Q: How can a nanobody grip a largely helical surface where greasy side chains lie among charged and polar ones? The target is an immunity protein from Gammaproteobacteria.

Target sequence: MIDFQTMFEKESVSDIVSFFAGSAKGIGYPQLDNFFVRYRFDVIGDGELLEVFDDLLKSGVVEWGEKMLVKKGPNWKEPQFVIEKKYGS

Starting nanobody: QVQLQESGGGLVQPGGSLRLSCAASGSIDDLSRTGWYRQAPGKQREPVAISTSGGSPEYAEPVKGRFTISRDNAQNKVYLQMNSLKPEDTAVYYCWLKDLGRLTQSWGQGTQVTVSS

Predicted structure:
């Protein structure tokens, strides 16, 4: 089980988005937003997720799938905290 | 771009209640996130309550149990019911809306709430 409370507290927005985009089939953007509302409540209104996501799209780290799915893009790389197994396997 | 206009602020005694309203110029639907933020003098704007479709709203710890966010999609309105008001709730309150379909957000111009004897 992944400790989302600690992950959302410690890792960058960019790495968290990349993590979810790379899991299984990816994540729907509304569900991704809900995770940030729950675990990073204080950053939602400052527009950080909106800006970071736009940057990740433009750089090819993530891309759109069907029905607002966020998935791996051609330049996606496994986040360093996953490589280091910081929050489990 | 959705325009937001708050109303319902004012002067109230400690222990009193106020209901803030926010009129949106566009549709509020399941891809909308709506919320209220506040800014006290000399402080940064902070989140108070955020509502999502289908889930329980999230509240800042100091207001849990006292404030309730709600919305009326048919009338394009968002509400904040504020009960048991305290002097530390004194702030300008801002309505906020995020449109997940367009990946945009909008802010109202704010309404003053003052809690004082």
């Amino acid at each position: 089980m992944i400790d989302f409370q600690t992950m959302f507290e410690k890792e960058s927005v960019s790495d968290i988005v990349s993590f979810f985009a790379g899991s299984a089939k990816g994540i729907g953007y509304p569900q991704l937003d809900n995770f940030f509302v729950r675990y990073r409540f204080d950053v939602i209104g400052d527009g950080e997720l909106l800006e970071v996501f736009d940057d990740l799209l433009k750089s090819g780290v993530v891309e759109w799938g069907e029905k607002m799915l966020v998935k791996k893009g051609p330049n996606w790389k496994e986040p360093q905290f996953v490589i280091e197994k910081k929050y489990g396997s | 771009q959705v325009q937001l206009q708050e109303s319902g602020g004012g002067l109230v005694q400690p222990g009193g209640s106020l209901r803030l309203s926010c009129a949106a110029s566009g549709s509020i639907d399941d891809l909308s996130r709506t919320g209220w933020y506040r800014q006290a003098p000399g402080k940064q704007r902070e989140p108070v309550a955020i509502s999502t479709s289908g889930g329980s709203p999230e509240y800042a710890e100091p207001v849990k149990g006292r404030f309730t966010i709600s919305r009326d999609n048919a009338q394009n309105k968002v509400y904040l019911q504020m009960n048991s008001l305290k002097p530390e709730d004194t702030a300008v309150y801002y309505c906020w809306l995020k449109d997940l379909g367009r990946l945009t957000q909008s802010w109202g111009q704010g309404t003053q709430v003052t809690v004082s004897s």

A: It has to cover the nonpolar patches while giving the polar groups partners. Every structure here, and every gain, loss or tie, is a computational estimate. Numbering runs sequentially along each chain, not by an antibody scheme.

Q: The first trial is G101T, in the binder's CDR3. Which binds more tightly, this variant or the start?

A: The variant, by prediction, so it becomes the working design. Both glycine and threonine only graze target M68, so contacts don't explain the gain.

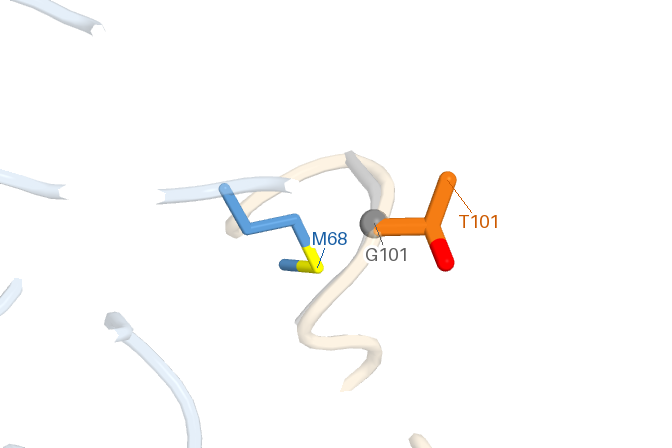
Binder mutation G101T near target M68, with the old side chain gray, the new one orange and target residues blue. Throughout, dashed lines are the polar contacts of just the one model drawn; the text follows the consensus of the predictions, so the two can differ.

Q: Is L31V+K98R+L103V, in CDR1 and CDR3, likely to reinforce the interaction?

A: No, it likely undermines it severely, leaving no reliable pose. Binder L31 rests on target M68, K98 forms a salt bridge with target D33, and L103 nestles against target Y29, L50, F53 and W64. Shorter valines may not reach, and arginine may fit differently.

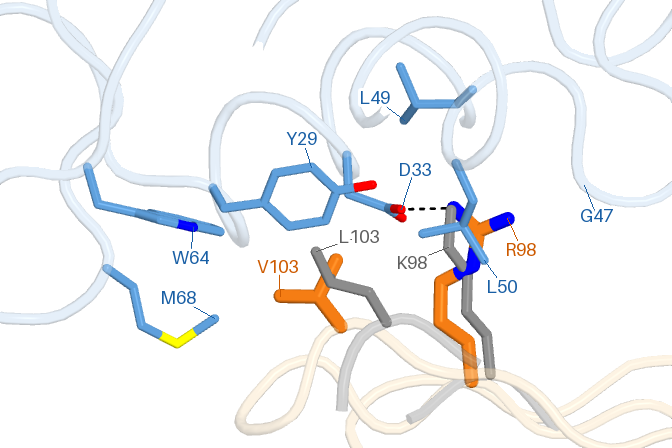
K98R and L103V, with target Y29, D33, L50 and W64.

Q: What does E58Q+W96F+L100P do to affinity?

A: Predicted affinity falls sharply, with no dependable pose. In CDR2, E58 lies against target V37, R38 and F41. In CDR3, W96 covers target I44 and G45, and L100 covers target Y29, P30 and D33. Lost charge, a smaller ring or proline's backbone constraint could each contribute.

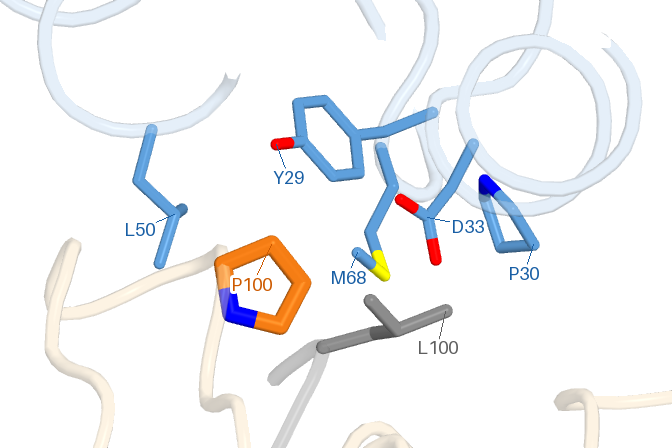
L100P, with target Y29, P30 and D33.

Q: Is Y59D+L100N+L103R favourable?

A: It is predicted to be very unfavourable, and the pose becomes uncertain. Y59 in CDR2 only brushes target F41, but both leucines contact target aromatic rings, which polar replacements probably suit poorly.

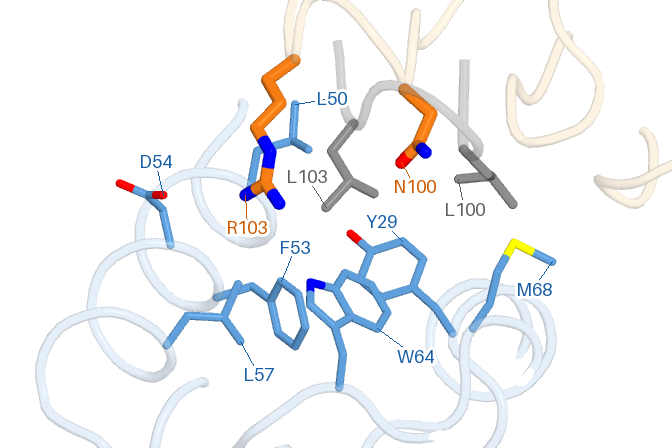
L103R and L100N, with target Y29, L50, F53 and W64.

Q: Which binds more tightly, I50L+T101Q+L103D or the working design?

A: The working design, by a wide predicted margin. The variant finds no convincing pose. I50 in CDR2 normally meets target V37, F41 and I44, while T101 scarcely reaches the target. Aspartate in L103's greasy niche is a plausible culprit, though not isolated.

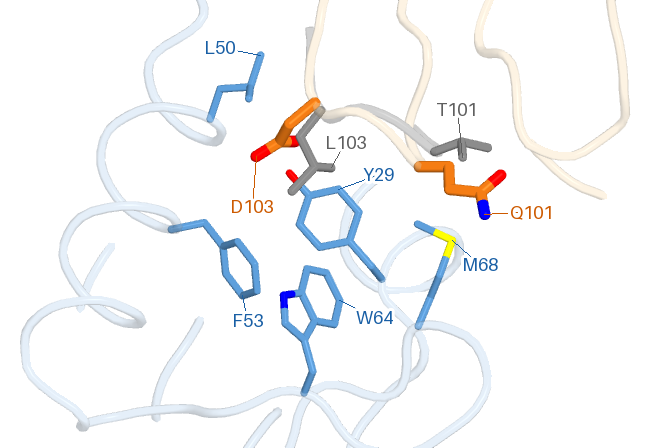
L103D and T101Q, with target Y29, F53, W64 and M68.

Q: Would R33G+Y59V+L100F strengthen the interaction?

A: No, it likely weakens it greatly, and no pose is trustworthy. R33 in CDR1 forms a salt bridge with target D33 and hydrogen bonds to target N34 and the P30 backbone. Glycine offers no side chain for these, and phenylalanine may crowd L100's place.

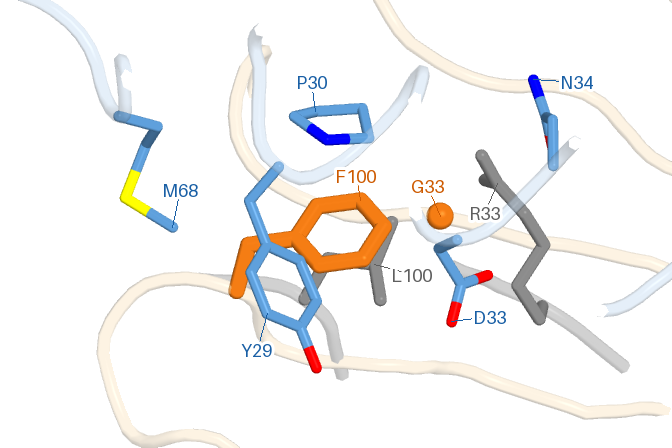
L100F and R33G, with target Y29, P30, D33 and N34.

Q: How does T52L, in CDR2, affect affinity?

A: There is no discernible predicted effect, so it is not kept. Threonine grazes target N34, whereas leucine presses against N34 and V37. However, binder I50 and W96 lose touch with target I44, perhaps cancelling the benefit.

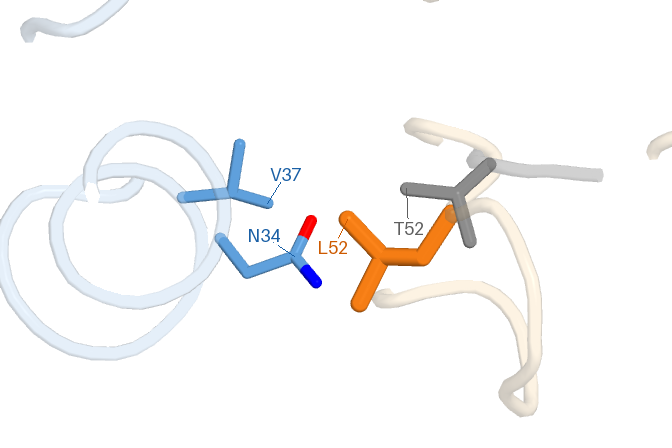
T52L, with target N34 and V37.

Q: Is I50L+T101M+Q105W a change for the better?

A: No, it is predicted to be far worse, with no settled pose. Q105 in CDR3 hydrogen bonds to the target's G45 backbone and lies against target L50. Bulky tryptophan may disrupt that, though reshaping binder I50 could also matter.

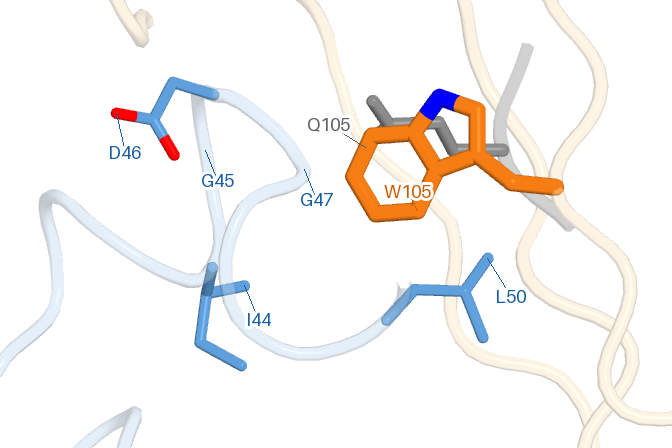
Q105W, with target I44, G45, D46 and L50.

Q: Compare D29S+R33T+T101R with the working design. Which binds more tightly?

A: The variant is predicted to, and all three mutations carry forward. Binder T33 replaces arginine's network with a hydrogen bond to target D33. Position 29 in CDR1 stays out of steady contact, and R101 only skims target M68. Elsewhere, binder S53 gains a backbone hydrogen bond with target N34 and binder A60 meets target F41, while I50 leaves target I44. The binder may be settling differently, but no single mutation can take the credit.

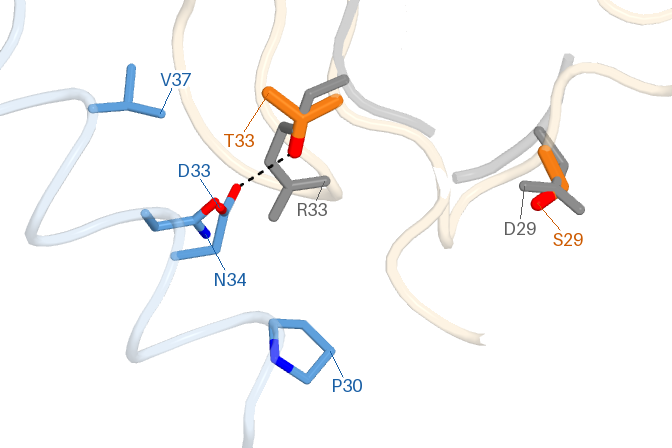
R33T and D29S, with target P30, D33, N34 and V37.

Q: Is T34V+T52A+R101L likely to reinforce binding?

A: No, it likely leaves it as is, and the working design stands. Binder position 34 in CDR1 makes no steady contact either way, and 101 remains marginal. A52 keeps threonine's contact with target V37 and adds N34.

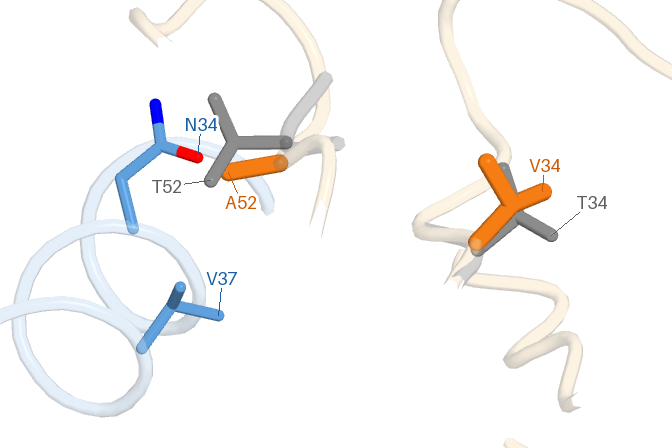
T52A and T34V, with target N34 and V37.

Q: What is the effect of T52L+G54D+P57T, all in CDR2?

A: Predicted affinity increases, making this the working design. L52 extends the contact from target V37 to N34. Binder D54 hydrogen bonds to N34, which glycine did not, and S53 trades its backbone bond for another hydrogen bond to N34. Position 57 makes no steady contact, and A60 leaves target F41. Since T52L alone was neutral earlier, the bonds to N34's amide may be what helps, though the background has changed too.

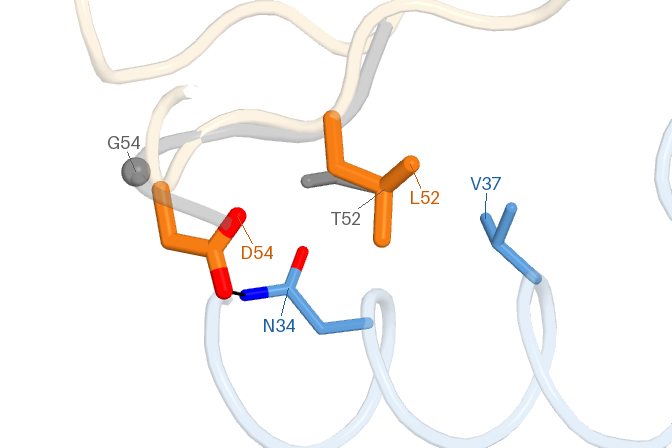
T52L and G54D, with target N34 and V37.

Q: Is L52R favourable?

A: No, the prediction is unfavourable. Arginine keeps the contacts with target N34 and V37 and reaches R38, but binder E58 loses its salt bridge with R38 and its contact with V37. A positive charge beside R38 probably disturbs that pairing.

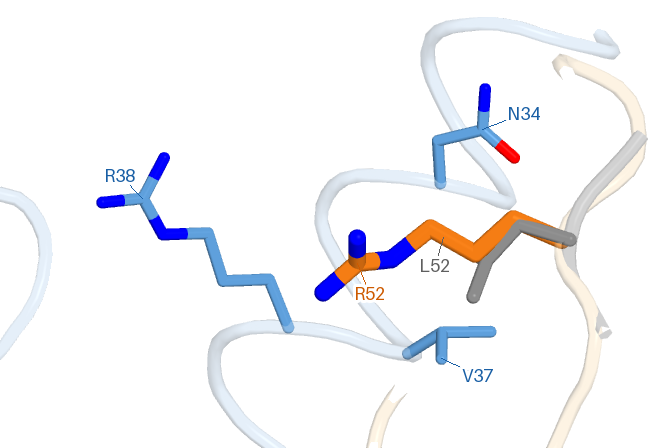
L52R, with target N34, V37 and R38.

Q: Which holds the target more tightly, L52F or the working design?

A: The working design, by far, in the prediction. Phenylalanine still touches target N34 and V37, but the hydrogen bonds from binder T33 to target D33 and binder S53 to target N34 disappear. Framework P47 also leaves target D42. The rigid ring may wedge the surfaces apart.

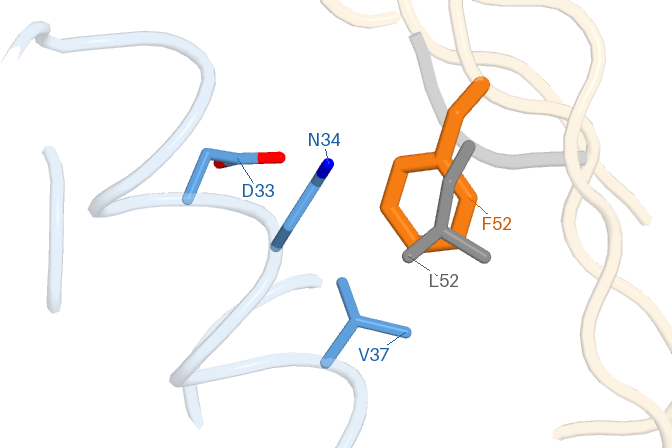
L52F, with target D33, N34 and V37.

Q: Would E58W reinforce the interaction?

A: No, it likely undermines it badly. Tryptophan keeps target V37 but gives up F41 and the R38 salt bridge. Framework Y37 picks up target F41, yet binder P47, S53 and W96 each lose a contact. Both lost charge and added bulk may be responsible.

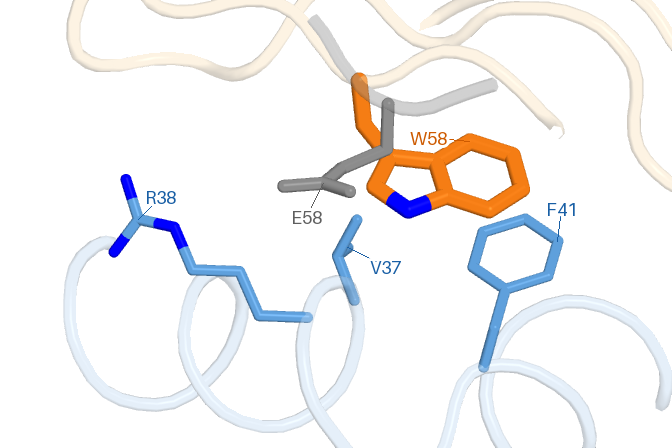
E58W, with target V37, R38 and F41.

Q: What does L100K do to affinity?

A: Predicted affinity drops steeply, and no reliable pose remains. Lysine might seem a partner for target D33, but leucine also covers target Y29 and P30. This lone mutation suggests that a compact nonpolar side chain fits better there.

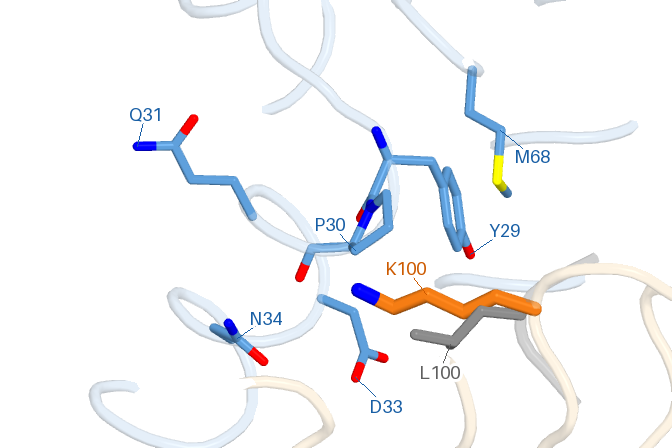
L100K laid onto the earlier design's pose, with target Y29, P30 and D33.

Q: Is I50W+L52H+D54Y favourable?

A: It is predicted to be strongly unfavourable, without a credible pose. Rings replace the side chains lying on target N34, V37 and F41, along with the aspartate bonded to N34. Crowding is a reasonable guess.

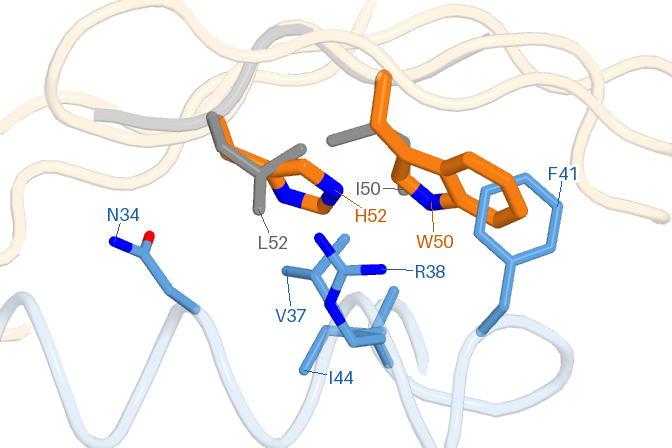
I50W and L52H laid onto the earlier design's pose, with target N34, V37 and F41.

Q: Which binds more tightly, Y59F or the working design?

A: Neither, as they are predicted to be equivalent, so tyrosine stays. Both rings merely brush target F41, and the hydroxyl seems to add little.

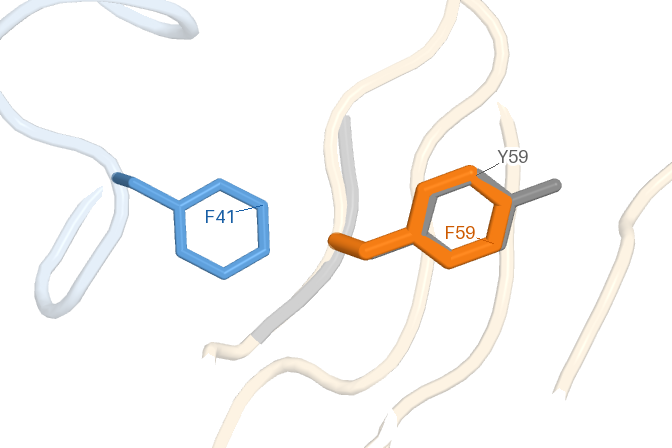
Y59F, with target F41.

Q: Is L31W+I50T+L103I likely to reinforce binding?

A: No, it likely weakens it greatly, and the binder shifts position. W31 adds target K67 to M68, but T50 loses target F41 and only grazes V37. I103 touches target L50 and D54, abandoning Y29, F53 and W64. Framework Y37 moves from target G45 to F41, framework R45 takes over at G45, and P47 leaves target D42. The lost nonpolar contacts probably outweigh the gains.

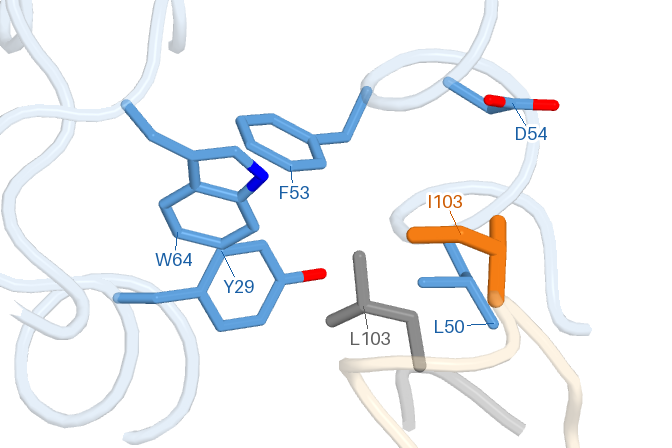
L103I, with target Y29, L50, F53, D54 and W64.

Q: Which design is best overall?

A: The one carrying D29S+R33T+T52L+G54D+P57T+G101R. It has a confidently modelled interface and is predicted to bind far better than the start.

Final nanobody: QVQLQESGGGLVQPGGSLRLSCAASGSISDLSTTGWYRQAPGKQREPVAISLSDGSTEYAEPVKGRFTISRDNAQNKVYLQMNSLKPEDTAVYYCWLKDLRRLTQSWGQGTQVTVSS

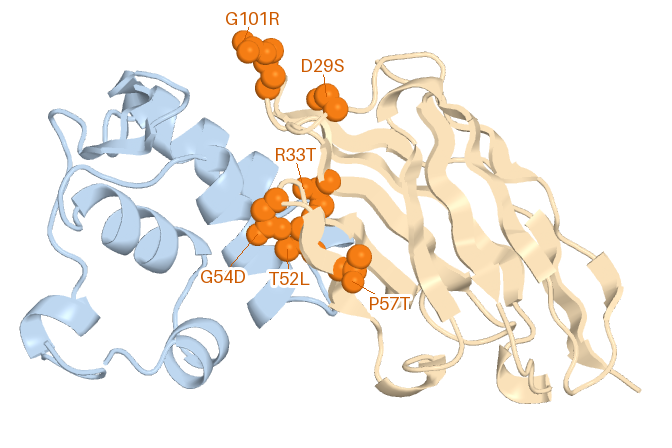
The final complex, with the target pale blue, the binder pale orange and side chains that differ from the start as orange spheres.

Q: What does this target want from a binder?

A: The predictions favor nonpolar cover from binder L100 on target Y29 and P30, L103 on target Y29, L50, F53 and W64, and I50 on target V37 and F41. Binder L31, P47, W96 and W107 extend that cover. The evidence is most direct for L100, since the others changed only in combination or not at all.

They also favor matched polar partners: binder T33 and K98 for target D33, S53 and D54 for target N34, an acid at 58 for target R38, and Y37 and Q105 for the target's G45 backbone.

Position 52 accepts small or aliphatic side chains, while 59 tolerates phenylalanine and 101 appears permissive. The changes to avoid are arginine or a ring at 52, tryptophan at 58, lysine at 100 and, less certainly, any replacement of L103 or I50.